User: How does this starting antibody Fv sit on its target, an Smr domain-containing protein from Ignavibacteriota?

Starting design: VH: QVQLQQSGPELVRPGASVKMSCKASGYTGTYAFRHWVKQRPGQALEWIGMILLVYDESTLNQKFRGKATLNVDKSSNTAYMQLSSLTSEDSAVYYCARLGDWDNYWGQGTTLTVSS VL: DIQMTQSPASLSASVGETVTITCRASENIDDKLTWYQQKQGKSPQLLVYNADNLAEGVPSRFSGSGSGTQFSLKINSLQPEDFGGYFCQHHHSLPYTFGGGTKLEVK

Target, possibly one domain of the protein: MHNYIYTLDIAHPPVSSDEAEVIMQVEVRKIRNSSSLRVLKIIHGYGSGGRGGTLKTTIRNWLFENRSSFRCMIDGEQANIYNEDIQQMLRECGHNADTDLRSPNRGITIVWVK

A model of the two together, with the target as the first chain:
């Protein structure tokens, strides 16, 4: 089975904002150069009290500022089977069993890189 | 309970190079960075740079370009820093550290003495 | 580079007193400021992260406050083990920079 989604966990343990930006630049580059990977799923958390919330904001702001480099970004809160971007991604990239494509998760962001 | 174990003290002559190590003894996460910090008495600590262990990718403070080189051995979870063209200004305690928000811990430090 | 200005450089106080140490950033760093304690001959230990969050195991007599460019570390009712060095550090952008430190000594 072909899995085109790479899962990046930067919340366990959490990285700093500057570390996160470096990791994101590296991972996006690696996916662009990959023959099999097309999608980046980022686990950043959403926490209260500053543990995950700052990281979530940093990640999503960086993605927005760099959005011309991606097909789209999908907030995990908006992930479900009726999401038009997820539907299009599944049509172009193929079926995927990842439950985060079907169930909202505010601790993640999905990036359709290519 | 991660511990960072640094290599022992170094006494070297001006103009030489030295290589220090920093080994983690617990789980640090797939995307661990190792930071390096210089401490001299009477001066603020200085951030030297960081290295992403999984990809051996480093970012240096501009002040230390040409002075410091960062590398990793992924199989042993060990980061290295080499300092070149040593002068008395390089005499300091050098720390390696994890500098996440709350995931923050430091090695014991490596004392470097550059002496004629 | 963002400059961190820490004051005072040294401070004498007695057990039971309350002290405050300050850091000023040369530009906005949001809440991205860390406080460390460092005993002589030892490595730094995390006290406060993201301006006002106490690290695990840190006594509640420590508190951090501030945002933007002005930050404070307060130690209520000093204990003998609180004497030593204190630093701030920002992690808003690279390079990270540190305050010049405060030496807290027993009077």
């Amino acid at each position: 089975m072909h899995n085109y989604i790479y899962t990046l966990d930067i919340a366990h343990p959490p990285v700093s904002s500057d570390e996160a930006e470096v990791i994101m630049q590296v991972e996006v580059r690696k996916i662009r150069n990959s023959s099999s990977l097309r999608v980046l799923k980022i686990i950043h958390g959403y926490g209260s009290g500053g543990r995950g919330g700052t990281l979530k904001t940093t990640i999503r702001n960086w993605l927005f500022e760099n959005r011309s480099s991606f097909r789209c970004m999908i907030d995990g809160e908006q992930a479900n089977i009726y999401n038009e971007d997820i539907q299009q991604m599944l049509r172009e990239c193929g079926h995927n069993a990842d439950t985060d494509l079907r169930s909202p998760n505010r601790g993640i962001t999905i990036v359709w890189v290519k | 309970q991660v511990q960072l174990q640094q290599s022992g003290p170094e006494l070297v002559r001006p103009g030489a190079s030295v290589k220090m190590s920093c080994k983690a003894s617990g789980y640090t996460g797939t995307y661990a960075f190792r930071h390096w910090v210089k401490q001299r008495p009477g001066q603020a600590l200085e951030w030297i740079g960081m290295i992403l262990l999984v990809y051996d990718e480093s970012t240096l403070n501009q002040k230390f370009r040409g002075k410091a080189t960062l590398n990793v051995d992924k199989s042993s979870n060990t980061a290295y820093m080499q300092l070149s063209s040593l002068t008395s200004e390089d005499s300091a305690v050098y720390y390696c550290a994890r500098l996440g928000d709350w995931d923050n811990y430091w090695g014991q430090g490596t004392t470097l003495t550059v002496s004629s | 580079d963002i400059q961190m200005t820490q004051s005072p450089a040294s401070l004498s106080a007695s057990v039971g007193e309350t002290v405050t140490i300050t850091c000023r950033a040369s530009e906005n760093i949001d809440d991205k400021l860390t406080w460390y304690q460092q005993k002589q001959g030892k490595s730094p230990q995390l006290l406060v992260y993201n301006a006002d969050n106490l690290a695990e195991g840190v006594p509640s007599r420590f508190s951090g406050s501030g945002s933007g460019t002005q930050f404070s570390l307060k130690i209520n009712s000093l204990q003998p083990e609180d004497f030593g060095g204190y630093f701030c550090q920002h992690h808003h952008s690279l390079p990270y920079t540190f305050g010049g430190g405060t030496k807290l000594e027993v009077k």

Model: The structures and outcomes here all reflect a computed picture of the interface, and none is a laboratory measurement. Binder residues are marked VH or VL and numbered sequentially along each chain.

VH Phe33, Leu52 and Tyr55 lie along a target helix, together covering its hydrophobic Val22, Ile23 and Val26. VH Tyr31 rests on target Leu8 and Ile23 and hydrogen-bonds to Tyr6. VH His35 and Arg98 engage target Glu19, while VH Glu57 pairs with target Arg29 and VH Trp102 meets target Pro14 and Arg51. VL Leu94 and Tyr96 sit against target Asp18, the tyrosine also hydrogen-bonding to target Ser16.

User: What does the swap VH Y27L, in CDR-H1, do?

Model: It is disfavored by the calculation, so the starting design remains the incumbent, the best so far. VH Tyr27 has no consistent target contact, and the leucine variant cannot be placed reliably. The ring may support the loop's shape, but the contacts offer no explanation.

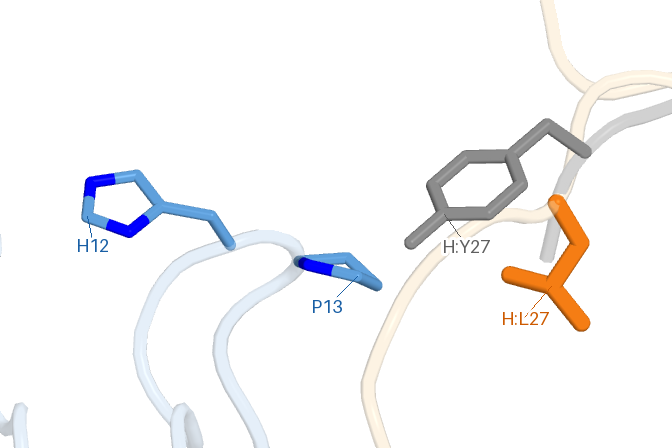
VH Y27L near target His12 and Pro13, with the old side chain gray, the new one orange and target residues blue. Here and below, any dashes link polar atoms that lie close in one sampled model; the discussion ignores those that don't recur across predictions.

User: What about VH L52V in CDR-H2, with VH L99D and D101E in CDR-H3?

Model: Together they are expected to hurt, and the incumbent stays. VH Leu52 rests on target Ile23, while VH Leu99 and Asp101 only graze target Ser16. The variant's placement is uncertain, so its contacts are unknown and no single swap can be blamed.

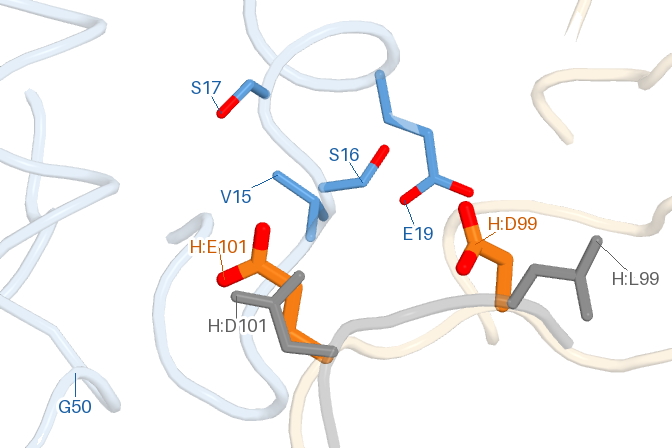
VH D101E and L99D, laid onto the earlier design's pose, near target Ser16, Ser17 and Glu19.

User: And VL H91S, in CDR-L3?

Model: This step is predicted to stabilize the complex and becomes the incumbent. Histidine and serine both just brush target Asp18. Elsewhere, VH Met50 gains contact with target Glu19, and VL Tyr96 comes off target Asp18. The smaller side chain may let the interface settle differently.

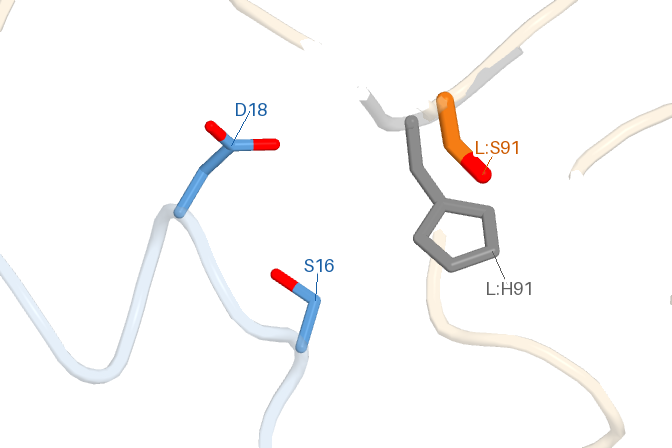
VL H91S beside target Ser16 and Asp18.

User: How does VL Y96R, in the same loop, fare?

Model: The calculation strongly favors it, and it is carried forward. Arginine keeps the tyrosine's hydrogen bond to target Ser16 and adds a salt bridge to Asp18. A positive charge beside the acidic start of the target helix probably explains the gain. VH Tyr31 also picks up target Asp9 and Ile10 while losing a hydrogen bond to Glu27, and VH Met50 reaches target Val22.

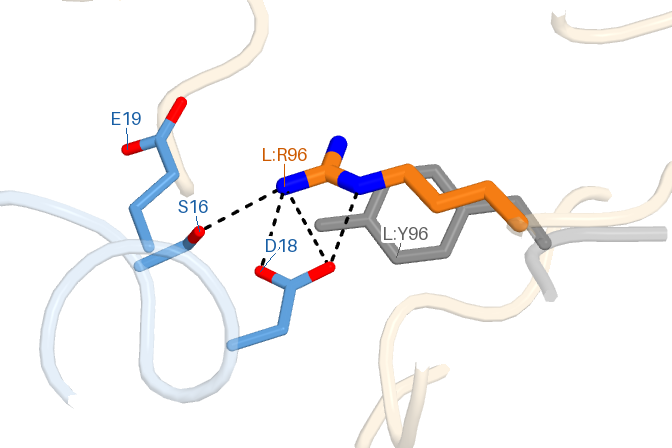
VL Y96R with target Ser16, Asp18 and Glu19.

User: What happens with VL K32E, in CDR-L1?

Model: It is predicted to make little difference and is not kept. Lysine skims target Ser17 and Thr54, whereas glutamate hydrogen-bonds to Ser17, including its backbone, and forms a salt bridge with target Arg51. However, VH Tyr31 leaves target Asp9 and Ile10, and VH Leu52 leaves target Ile23. The gains and losses may cancel.

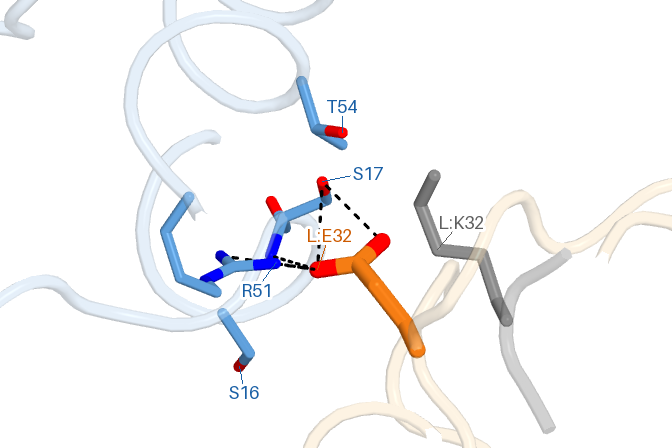
VL K32E among target Ser17, Arg51 and Thr54.

User: What about VH G29P, in CDR-H1?

Model: The calculation is indifferent, so glycine stays. Proline settles against target Pro13, which glycine hardly reaches, and VH Tyr31 regains its bond to target Glu27. Possibly offsetting this, VH Tyr31 loses target Asp9 and VH Tyr55 loses a hydrogen bond to target Tyr6.

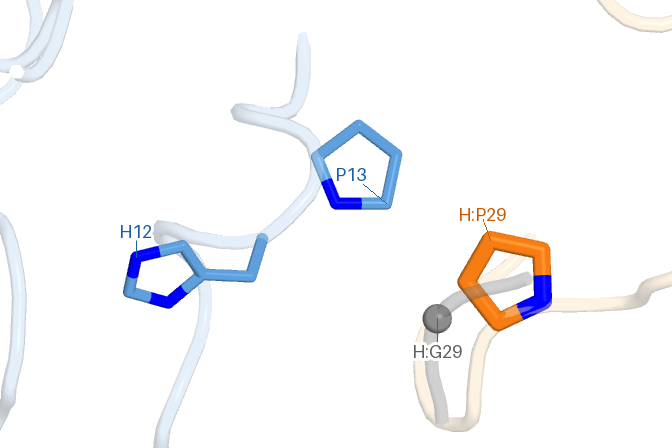
VH G29P next to target His12 and Pro13.

User: And VL D30M, in CDR-L1?

Model: It is expected neither to help nor to hurt, and the incumbent holds. Neither side chain contacts the target consistently, though nearby VL Lys32 gains a hydrogen bond to target Ser17.

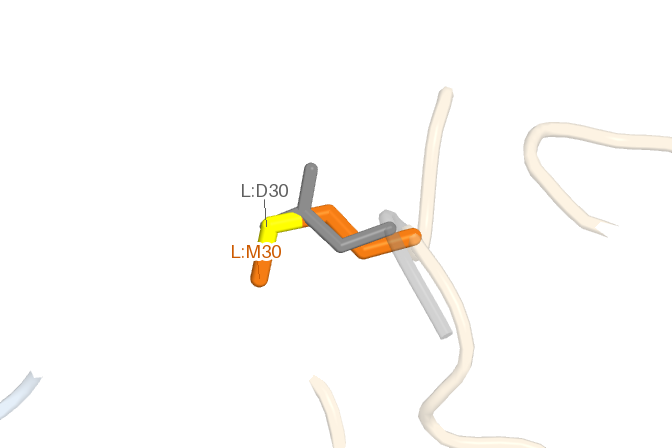
VL D30M, with no target residue close enough to draw.

User: What does VL R96L do in CDR-L3?

Model: It is predicted to destabilize the complex severely, so arginine stays. Leucine can make neither the hydrogen bond to target Ser16 nor the salt bridge to Asp18, which it merely brushes. That supports the inference that this polar, acidic patch prefers a positively charged hydrogen-bond donor.

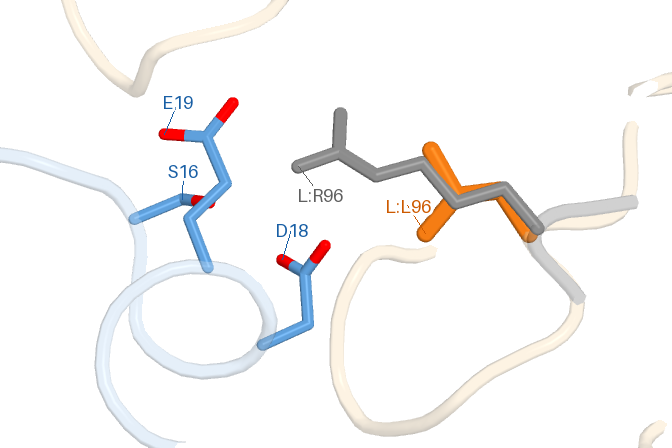
VL R96L facing target Ser16, Asp18 and Glu19.

User: How about VH Y31R in CDR-H1, VH Y55L in CDR-H2 and VL S91R in CDR-L3?

Model: The trio is disfavored by the calculation and dropped. VH Arg31 keeps target Tyr6 and Leu8 and pairs with Glu27, but gives up Asp9 and Ile10. VH Leu55 still touches target Val26 and Lys30, yet has no hydroxyl for the tyrosine's bonds to target Tyr6 and Glu27. VL Arg91, like serine, scarcely meets the target. Losing the two rings may be costly, but no swap is isolated.

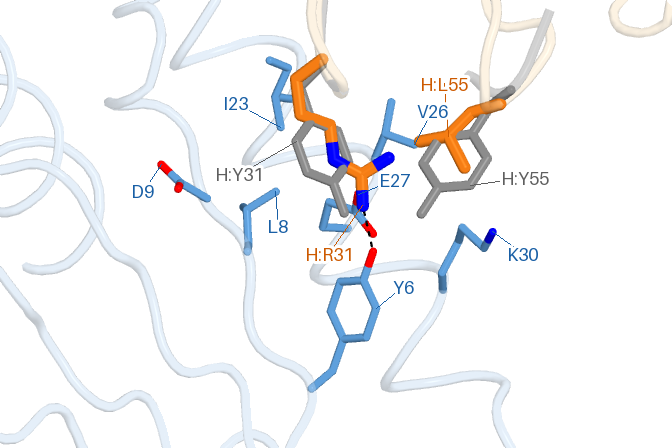
VH Y31R and Y55L with target Tyr6, Leu8, Val26, Glu27 and Lys30.

User: What about VH T30K in CDR-H1, combined with VL D30M and K32E?

Model: This combination is expected to help, and all three swaps enter the incumbent. VH Lys30 hydrogen-bonds to target Tyr6, and VL Met30 lies against target Thr54 and Thr57, where neither predecessor had a lasting contact. VL Glu32 again bonds to target Ser17 and Arg51, and VL Asp31 gains a hydrogen bond to target Thr54. VH Tyr31 trades target Asp9 and Ile10 for Glu27, while VH Leu52 leaves target Ile23.

Each VL swap is neutral alone, so the benefit could come from the VH lysine or from the swaps cooperating.

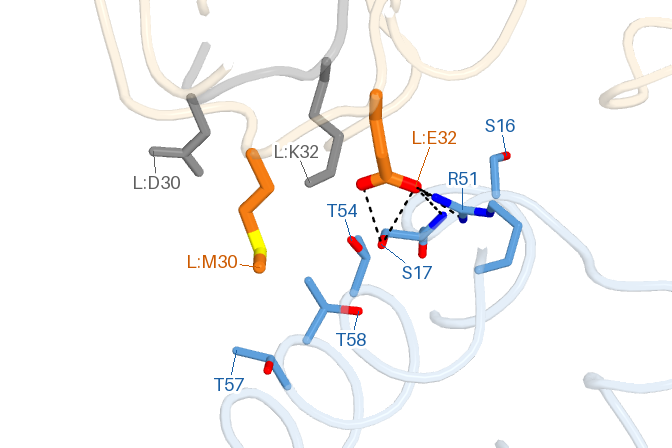
VL K32E and D30M near target Ser17, Arg51, Thr54 and Thr57.

User: And VL A55G, in CDR-L2?

Model: No real change is predicted, so alanine remains. Neither residue has a persistent contact with the target.

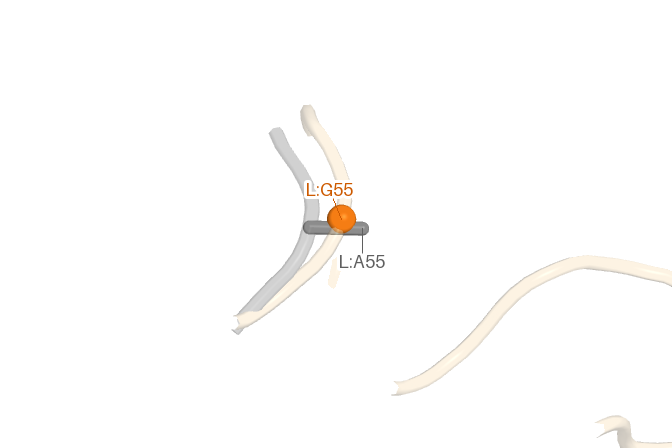
VL A55G, with no target residue within drawing range.

User: How does VH V54I, in CDR-H2, fare?

Model: The calculation puts it about level with the incumbent, which stays. Valine does not engage the target, and neither does the slightly larger isoleucine.

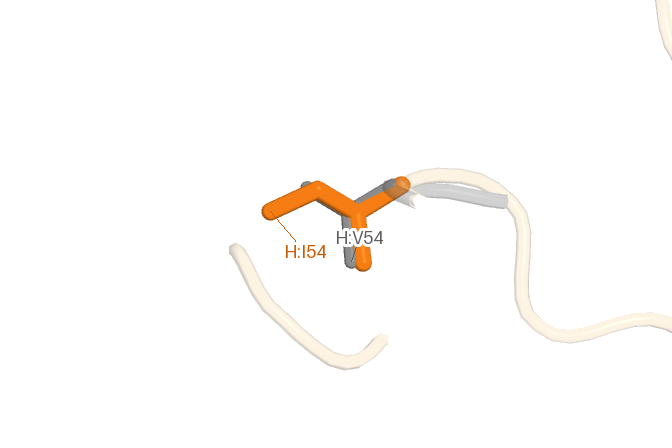
VH V54I, with no target residue near enough to show.

User: What about VH G29P, L53I and G100S, one in each VH CDR?

Model: Their expected effect is neutral, and none is kept. VH positions 29 and 53 lack stable target contacts before and after, so proline's earlier contact with target Pro13 does not recur. VH Ser100 comes closer than glycine but only grazes target Glu19.

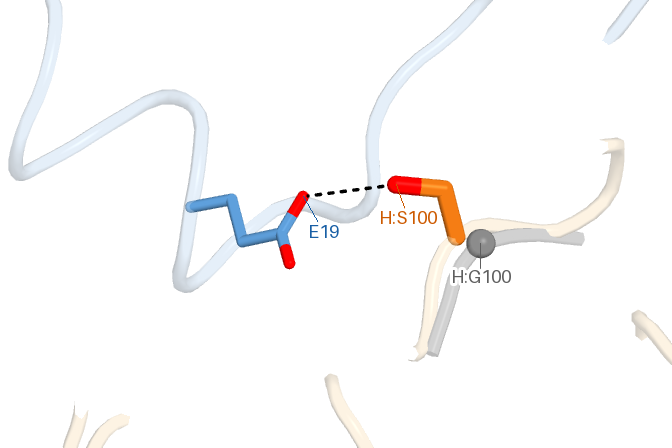
VH G100S near target Glu19.

User: And VH D56E, in CDR-H2?

Model: Predicted stability is about the same, leaving the incumbent in place. The swap lengthens the side chain and keeps its charge, but neither acid finds a target partner.

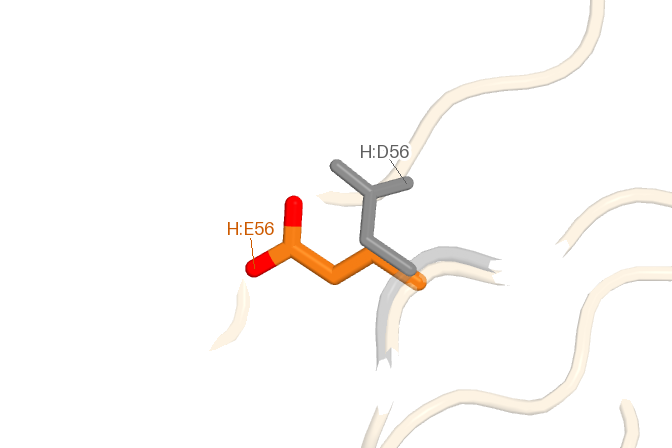
VH D56E, with no target residue close enough to appear.

User: What happens with VH F33S in CDR-H1, VH L52F in CDR-H2 and VL R96W in CDR-L3?

Model: They are expected to hurt badly and are discarded. VH Ser33 hydrogen-bonds to target Glu19 but gives up the ring's cover of Glu19, Val22 and Ile23. VH Phe52 takes over that patch, whereas leucine only skimmed target Val26. VL Trp96 touches target Ser16 and hydrogen-bonds to Asp18, but lacks the salt bridges that arginine now makes to both Asp18 and Glu19. The lost charge is a likely contributor, given VL R96L, though the VH swaps may share responsibility.

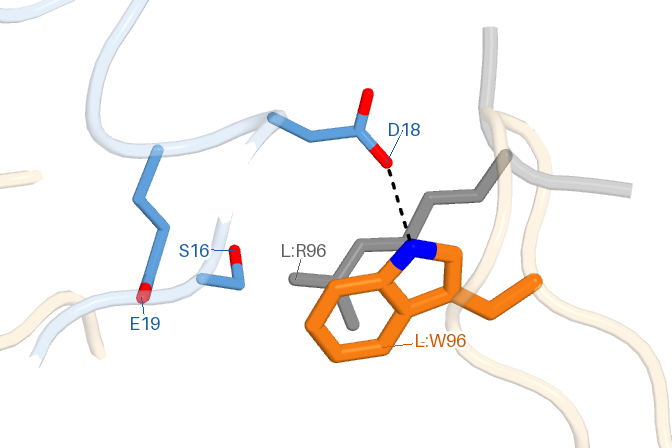
VL R96W beside target Ser16, Asp18 and Glu19.

User: How about VH Y31F and Y55A with VL E32Y?

Model: This step is predicted to destabilize the complex, so the incumbent stands. VH Phe31 finds more hydrophobic contact but loses the hydrogen bonds to target Tyr6 and Glu27. VH Ala55 keeps target Val26 and no longer reaches Glu27 or Lys30. VL Tyr32 leans on target Ser16, Ser17 and Thr54 without glutamate's bonds to Ser17 and Arg51. Each swap removes polar interactions, which may explain the result, but their shares cannot be separated.

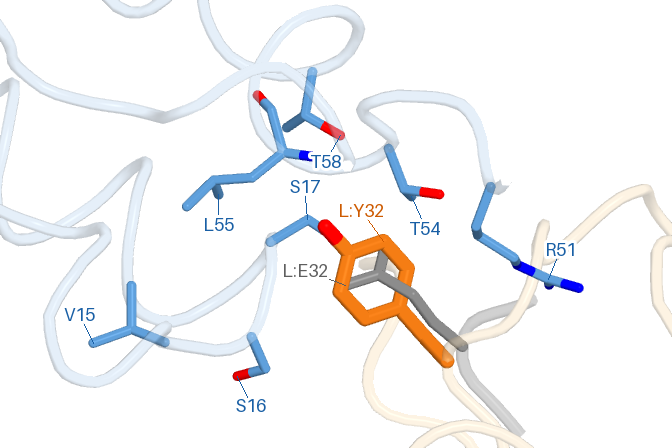
VL E32Y among target Ser16, Ser17, Arg51 and Thr54.

User: Which design comes out best overall?

Model: It is the incumbent carrying VH T30K and VL D30M, K32E, H91S and Y96R. The calculation strongly favors it over the start, and its interface is predicted with confidence.

Final design: VH: QVQLQQSGPELVRPGASVKMSCKASGYTGKYAFRHWVKQRPGQALEWIGMILLVYDESTLNQKFRGKATLNVDKSSNTAYMQLSSLTSEDSAVYYCARLGDWDNYWGQGTTLTVSS VL: DIQMTQSPASLSASVGETVTITCRASENIMDELTWYQQKQGKSPQLLVYNADNLAEGVPSRFSGSGSGTQFSLKINSLQPEDFGGYFCQHSHSLPRTFGGGTKLEVK

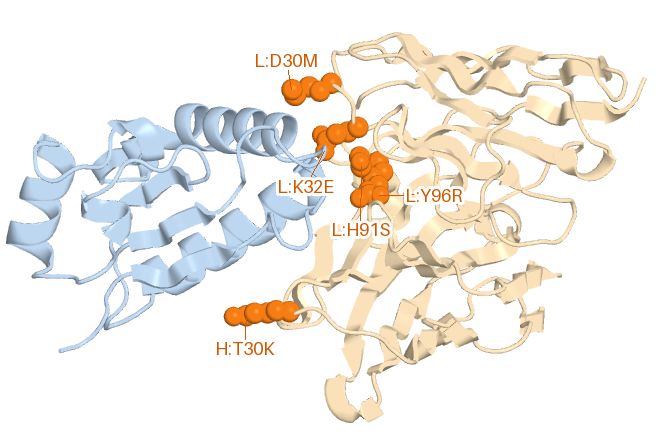
The whole final complex, with the target pale blue, the binder pale orange and side chains that differ from the start as orange spheres.

User: What does this target want from a binder?

Model: The predictions most clearly favor arginine at VL 96, facing target Ser16, Asp18 and Glu19. Nearby, they prefer a small serine to histidine at VL 91. As a group, they also favor an acid at VL 32 for target Ser17 and Arg51, methionine at VL 30 against target Thr54 and Thr57, and lysine at VH 30 for target Tyr6.

Along the target helix, the favored design covers Val22 and Ile23 with hydrophobic VH Phe33, aided by VH Met50. Tyrosines at VH 31 and 55 supply both rings for packing and hydroxyls for target Glu27. Evidence for keeping these aromatics is less direct, since they change only alongside other swaps.

The predictions argue against an uncharged residue at VL 96, and against leucine in place of VH Tyr27, even though that tyrosine has no steady partner on the target. Conservative swaps away from the interface are expected to change little.